Shaping a minibinder against a SWIM zinc finger protein

A tryptophan sits in a loop of our target, a SWIM zinc finger family protein from Chloroflexota, with a proline and a histidine close by. Facing it is a 66-residue minibinder.

The target sequence, possibly one domain of the protein: MKPTDIKRLQKRSRVMRVTRVTPTTLVVYSRSNPQLQHIVTIEWDRRAGIRARCTCPWAQHGGAACSHVLAALNFLAAEKHRTISFWLNVDDARRQKHRVLTLRAGDGDVFITSRPADEEKAS

The starting binder: SLEEERKKFKGILKYARYMLKVLNDKEEIDEQLIMLRSFAMEVEEPEIKREFDEVIRQVEEKLANQ

Predicted complex (target, then binder):
């Protein structure tokens, strides 16, 4: 299942609290209920792209990227001073003129573009 | 199998009802709505589809009251 609105999930993912437990395992927290914790595991492969797992039922049953997976990826990108964006259509990702990575999230791929984190406001 | 598919959707609905109970942030509630609508597009069984429609309506109502 591909989510019906990746850009709303992207926006949500950018404000979620994330902590790293290991190089590949992160915890994502609910803002309104701190007892809700979601464990995300990220695996990198230069050729196969990115694989992710999340303990939430959305990811477990649909294989699509949930906001928790997106948030974990945002955290890892921010550690390298980069901002990432997510796309359901590879052509839209390619139009950004940045290298495209593929998130293998079950039965549908999500495409990722990355850019240097911009400290100057876009306005 | 059909039985495994039903268990999947029932589990999703149970999770959504729990989230509706414990979430009070507008953006977190909206995320549940996005995901529910995405899964509802895969449901073919009329009884399960009616359950999805009911839970979606409840989430929409909670979101409108935020």
């Amino acid at each position: 299942m591909k989510p019906t609105d990746i850009k709303r999930l992207q926006k949500r993912s950018r404000v979620m609290r994330v902590t790293r437990v290991t190089p590949t395992t992160l915890v994502v927290y609910s803002r309104s209920n701190p007892q809700l914790q979601h464990i995300v595991t990220i695996e990198w492969d230069r050729r196969a792209g990115i694989r992710a797992r999340c303990t939430c039922p959305w990811a477990q049953h649909g294989g699509a990227a949930c906001s928790h997976v997106l948030a974990a990826l945002n955290f890892l990108a921010a550690e390298k001073h980069r901002t990432i964006s997510f796309w359901l259509n590879v052509d839209d990702a390619r139009r950004q003129k940045h290298r495209v990575l593929t998130l293998r999230a079950g039965d549908g791929d999500v495409f990722i573009t990355s850019r240097p984190a911009d400290e100057e406001k876009a306005s | 199998s059909l039985e495994e598919e039903r268990k999947k959707f029932k589990g999703i609905l149970k999770y959504a009802r729990y989230m509706l109970k414990v979430l009070n942030d507008k953006e977190e509630i909206d995320e549940q709505l996005i995901m529910l609508r995405s899964f509802a597009m895969e449901v073919e069984e009329p009884e399960i589809k009616r359950e999805f429609d009911e839970v979606i309506r409840q989430v929409e109502e909670k979101l409108a009251n935020q």

That tryptophan is the target's W58, and both the first and second binder helices touch it. The second also runs past the target's R8, L9 and R12, while its beginning and the preceding loop meet the target's S30, R31 and S32.

Structures and binding outcomes here are a model's predictions, not measurements. Each mutant is compared with the parent, meaning the best design so far, and all substitutions are in the binder.

Does L36I+F39I leave the binder holding the target better or worse than the parent does? On the second helix, L36 touches the target's W58, and F39 lies against its M1, W58, H61 and G62. Worse, the model predicts, and it cannot place the mutant with confidence. Isoleucine branches close to the backbone and has no ring, so it may fit this aromatic patch poorly, though either substitution could be responsible.

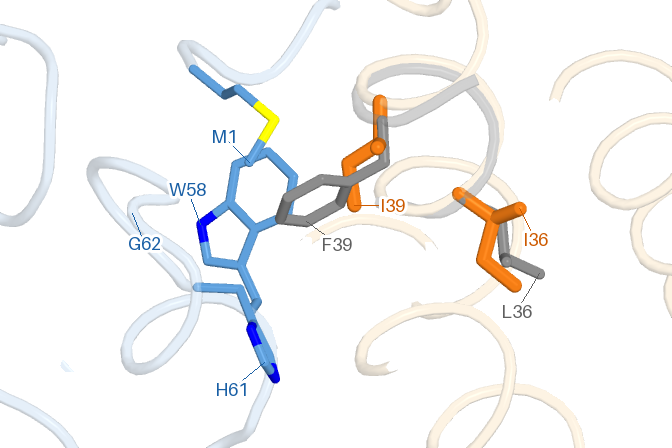
L36I+F39I near the target's M1, W58, H61 and G62, with old side chains gray, new ones orange and target residues blue. These views use one predicted model apiece and draw its polar contacts as dashes; a bond that most other predictions lack is treated as absent in the text.

Is I12E likely to harm binding? I12, on the first helix, rests against the target's W58 and H61. Yes, harm is predicted, and no reliable bound arrangement emerges. A charge pressed between these rings probably gives up water with little in return.

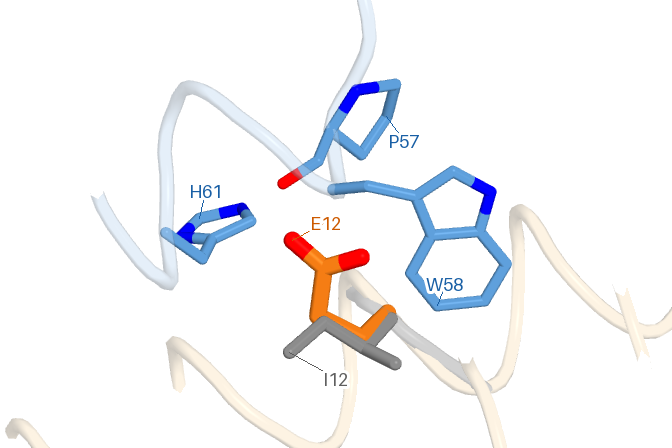
I12E laid onto the parent's pose, beside the target's P57, W58 and H61.

Is binding lost with Y15F+Q32L? Y15, on the first helix, touches the target's P57 and W58, while Q32, on the second, leans on W58 and hydrogen-bonds to it. Yes, predicted binding declines, and the docking becomes uncertain. Both substitutions remove polar groups, and leucine's side chain cannot make glutamine's hydrogen bond, which may be the cost.

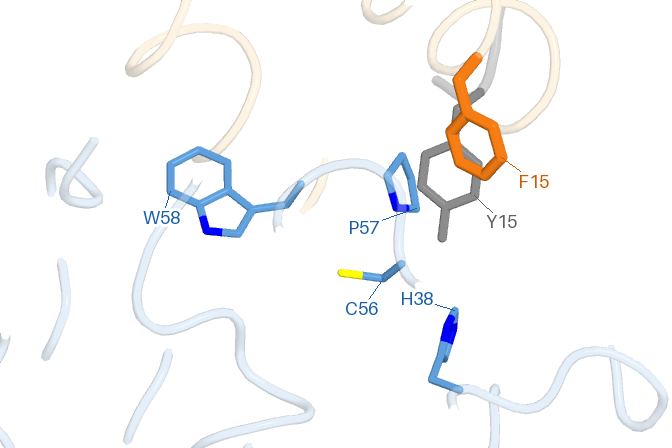
Y15F near the target's H38, P57 and W58.

Does the binder attach better with Y15D+E31D+M41E? Y15 sits against the target's P57 and W58. On the second helix, E31 hydrogen-bonds to the target's S67 and M41 grazes its T4. Yes, it is predicted to attach better, and this mutant becomes the parent. D15 keeps P57 and adds a hydrogen bond to the target's H61. D31 keeps S67, touches the target's L9 and forms a salt bridge with its R12, while E41 remains peripheral. The new polar pairings plausibly outweigh lost contacts, including binder K8's with H61.

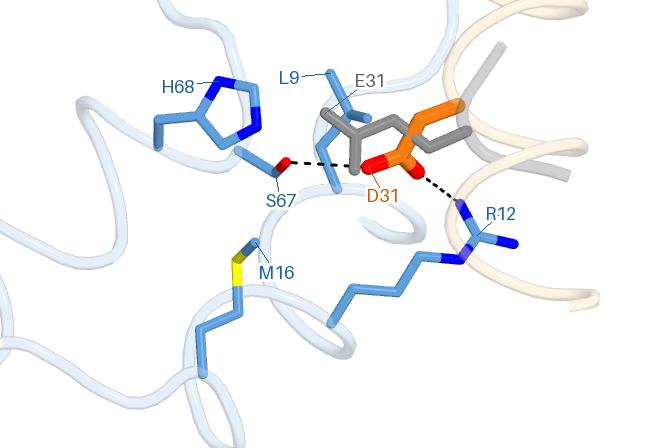
E31D among the target's L9, R12 and S67.

With G11E+E28N, does the mutant bind the target better or worse than the parent? G11, on the first helix, only brushes the target's H61. E28, early in the second, nestles against the target's S30 and R31, hydrogen-bonding to S30, S32 and the backbone of R31 and S32. Worse, by prediction. E11 still hardly reaches H61, and N28 retains only the S30 bond. The shorter, neutral side chain seems unable to hold the whole loop.

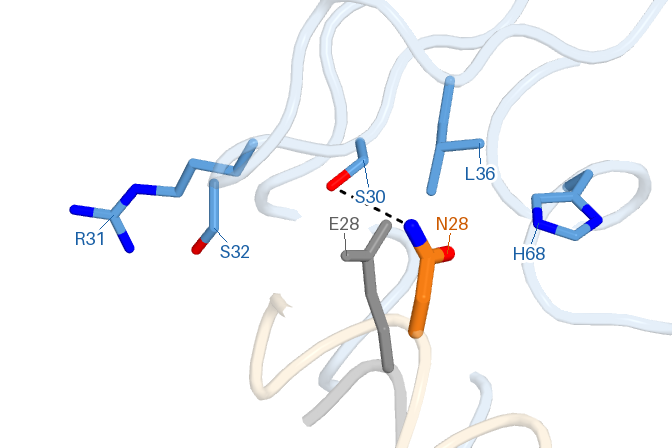
E28N beside the target's S30, R31 and S32.

Is D15A+I34N likely to be harmful? D15 touches the target's P57 and bonds to its H61, and I34, on the second helix, lies against its R8 and L9. Yes, the predicted damage is large, leaving no dependable placement. Alanine's side chain cannot hydrogen-bond, and asparagine puts a polar group on a greasy surface. Either could matter.

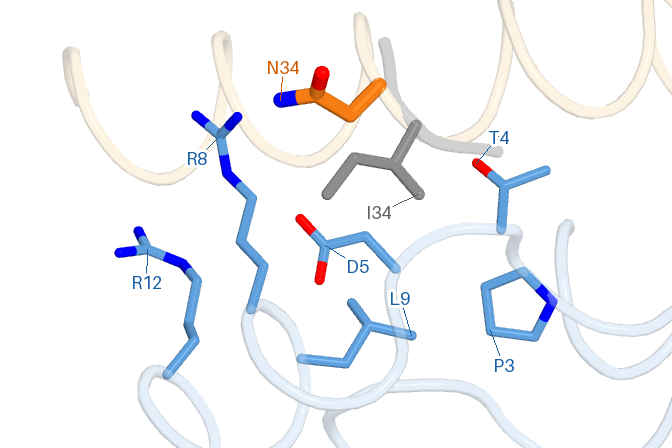
I34N near the target's R8, L9 and R12.

Is binding lost with E27D+E28D+D31E? These acids line the start of the second helix: E27 meets the target's R12 and R31, E28 holds its S30 loop, and D31 meets its L9, R12 and S67. Yes, computed binding declines. D27 keeps both arginine contacts, but D28 loses the bonds to the loop's backbone, and E31 stays with L9 and S67 while giving up the R12 salt bridge. Every charge is preserved, so side-chain length appears to matter.

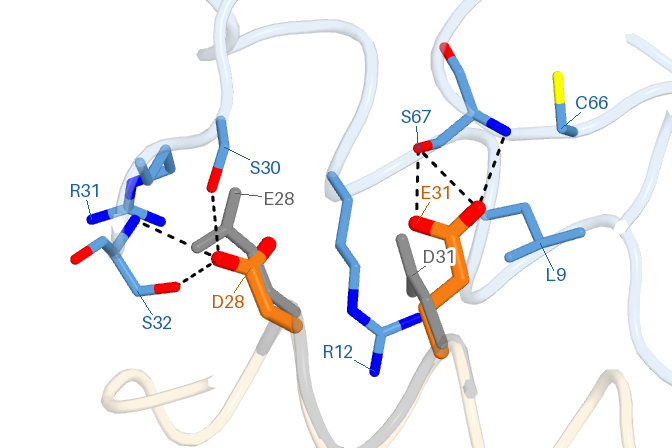
E28D and D31E with the target's L9, R12, S30, R31, S32 and S67.

Does the binder attach better with N24D? N24, in the loop between the helices, makes a backbone hydrogen bond with the target's S32. No, it is modelled to attach about as before, and the parent stays. D24 makes the same bond, which presumably depends little on the side chain.

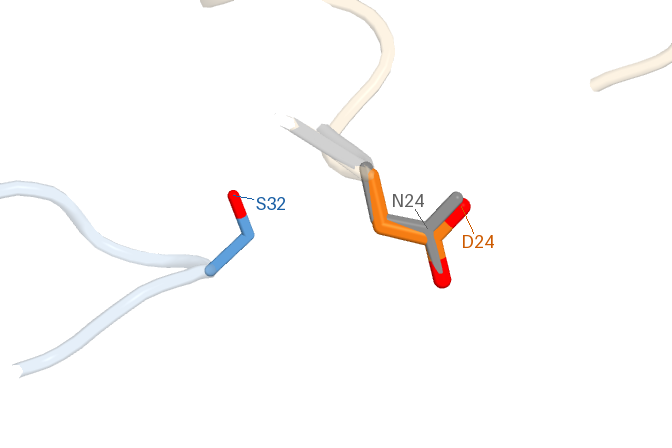
N24D next to the target's S32.

Does E28N alone leave the binder gripping the target better or worse? The parent's E28 bonds to both side chains and backbone in the target's S30 loop. Worse, in the prediction, and the model is unsure where the binder sits. This substitution is therefore costly without G11E, probably because asparagine lacks glutamate's reach and charge.

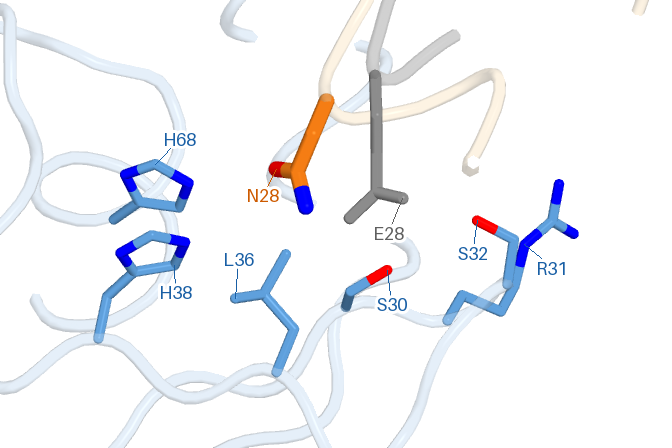
E28N by the target's S30, R31 and S32.

Is D15V+I34T likely to hurt? D15 meets the target's P57 and H61, and I34 covers its R8 and L9. Yes, it is expected to weaken binding. V15 keeps P57 but loses the H61 bond. T34 still touches R8 and L9, though the binder's nearby D31 loses L9 and its R12 salt bridge. Those missing polar links may explain the decline.

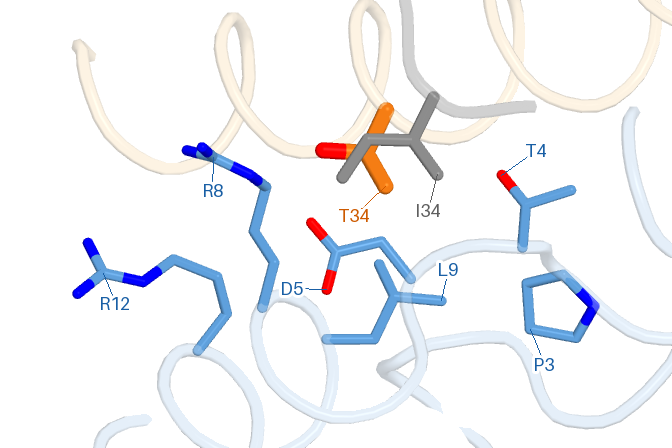
I34T near the target's R8, L9 and R12.

Is binding lost with V22I? V22, late in the first helix, has a backbone hydrogen bond with the target's N33. No, predicted binding improves, and I22 is carried forward. It only skims the target's S32 and L36, but the binder's L23 and N24 now settle against S32, with N24 gaining a hydrogen bond. The extra bulk may help indirectly by repositioning the binder's loop.

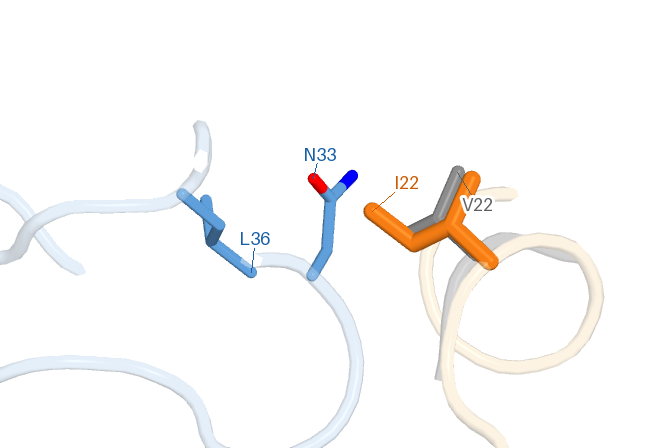
V22I near the target's N33 and L36.

Does the binder attach better with Q32H+L36A? Both residues touch the target's W58 in the starting design, but neither has a stable contact in this parent. Yes, the model predicts better attachment, and both substitutions are kept. H32 lies against W58 and hydrogen-bonds to it, and A36 touches it too. A polar ring beside a small neighbor may let the helix sit closer to the tryptophan.

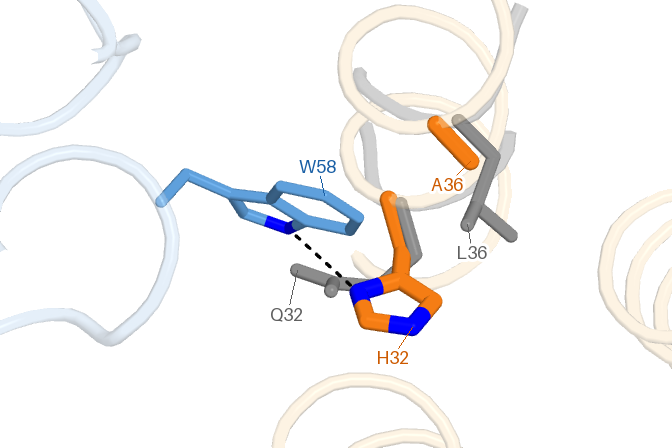
Q32H+L36A beside the target's W58.

Does the I34W+M35Y mutant hold the target better or worse than the parent? I34 rests on the target's R8 and L9, and the adjacent M35 on its W58. Far worse, the model predicts. W34 leaves R8 and L9 for the target's P3, T4 and W58. Y35 still touches W58, but the binder's I12 and A16 lose it. The large rings probably crowd the first helix away.

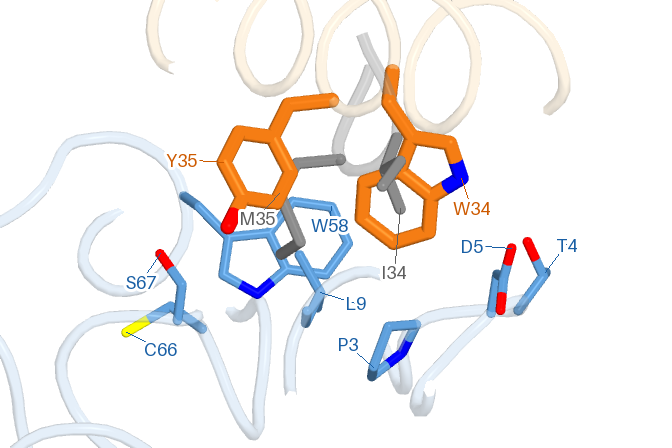
I34W+M35Y among the target's P3, T4, L9 and W58.

Is M19A+H32Q+A36L likely to be harmful? M19, on the first helix, touches the target's P57, while H32 and A36 meet its W58. Yes, a large loss is predicted. None of the replacements holds a consistent contact, and the binder's I12 and A16 come off W58. Undoing the pair at 32 and 36 while trimming 19 seems to loosen both helices around the tryptophan.

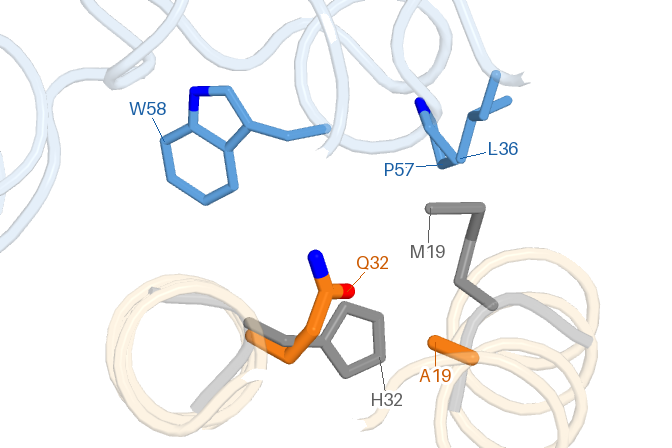
M19A and H32Q near the target's L36, P57 and W58.

Is binding lost with E27D+H32Q? E27 touches the target's R12 and pairs with its R31, and H32 bonds to its W58. Yes, modelled binding declines. D27 forms salt bridges with both arginines, whereas Q32 has no lasting contact. That points to the missing histidine, although neither substitution is tested alone.

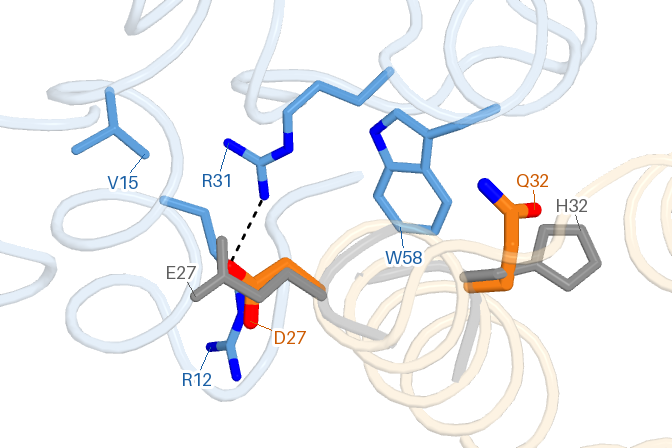
E27D+H32Q with the target's R12, R31 and W58.

Does the binder attach better with I34Y? I34 sits against the target's R8 and L9. No, it is predicted to attach far less well. Y34 keeps both contacts and adds hydrogen bonds to the target's T4 and the backbone of T4 and D5. Elsewhere, the binder's D31 loses the target's L9, and D25 no longer rests on its R31. The ring may shift the helix, though the contacts hardly explain so large a drop.

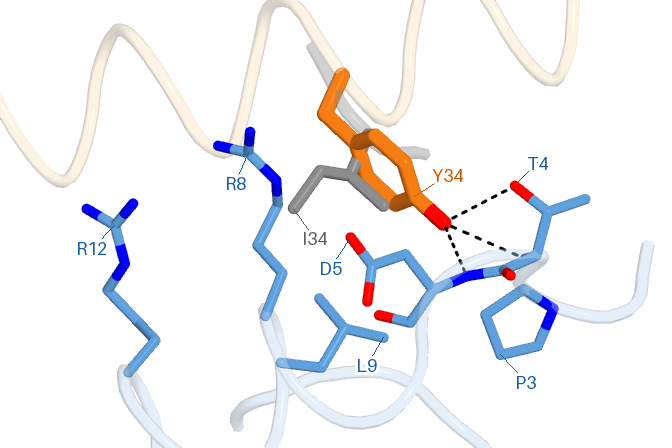
I34Y among the target's T4, D5, R8 and L9.

With E28W, does the mutant bind better or worse than the parent? E28 is hydrogen-bonded into the target's S30 loop. Far worse, by prediction, with no convincing bound structure. Tryptophan is bulky and cannot accept hydrogen bonds as a carboxylate does, so it probably neither fits nor satisfies this loop.

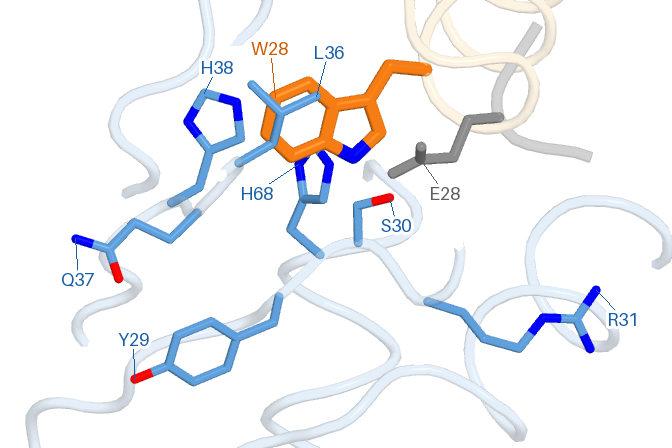
E28W near the target's Y29, S30, R31 and H38.

Is M19E+D25K likely to harm binding? M19 touches the target's P57. D25, in the binder's loop, rests on the target's R31 and S32, with a salt bridge to R31 and a backbone bond with S32. No, a benefit is predicted, and the mutant becomes the parent. E19 keeps P57, reaches the target's L36 and hydrogen-bonds to its H38. K25 loses the salt bridge but retains the rest. The binder's K8 and G11 also engage the target's H61 as F39 leaves it. The H38 bond is a plausible source of the gain, but the substitutions are not separated.

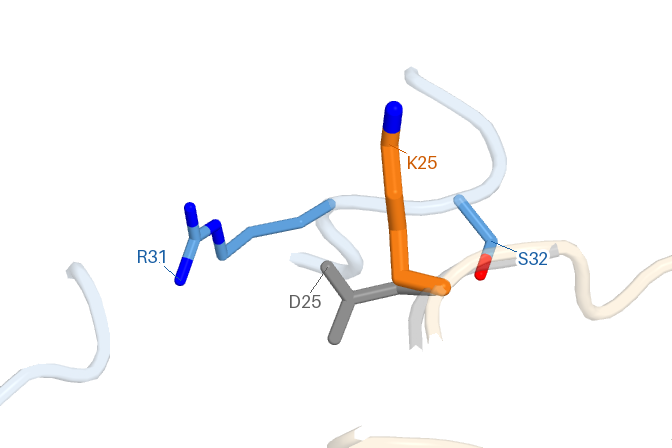
D25K beside the target's R31 and S32.

That mutant is the best design overall. It carries Y15D+M19E+V22I+D25K+E31D+Q32H+L36A+M41E and is predicted to bind far better than the starting design, with a confidently modelled interface.

The final binder: SLEEERKKFKGILKDARYELKILNKKEEIDDHLIMARSFAEEVEEPEIKREFDEVIRQVEEKLANQ

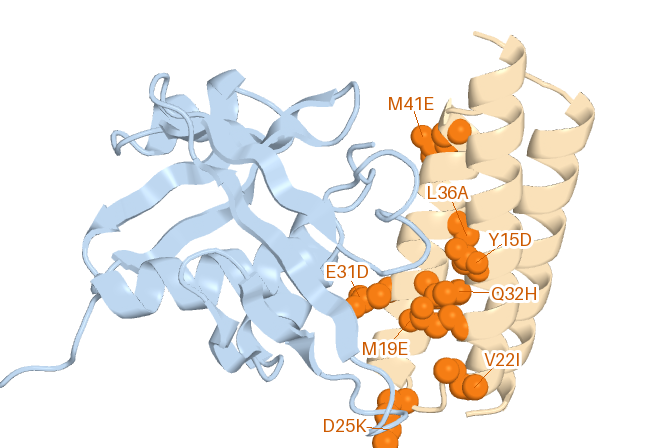
The final complex, with the target pale blue, the binder pale orange and side chains that differ from the start as orange spheres.

So what does this target want? The predictions favor enclosing its W58 with nonpolar binder residues, I12, A16, M35, a small A36 and F39, alongside a hydrogen-bonding H32. At the edge of that patch, they favor acids at binder positions 15 and 19, reaching the target's H61 and H38. Apart from I12, these preferences rest on combined substitutions or contacts alone.

Elsewhere, they favor a full-length glutamate at binder position 28 for the target's S30 loop, the shorter aspartate at 31 for its R12 and S67, and a compact hydrophobic isoleucine at 34 for its R8 and L9. Isoleucine is preferred to valine at binder position 22, while 24 takes asparagine or aspartate. The predictions argue against an acid at 12, a shorter or bulkier residue at 28, and aromatic rings at 34, even one that brings new hydrogen bonds.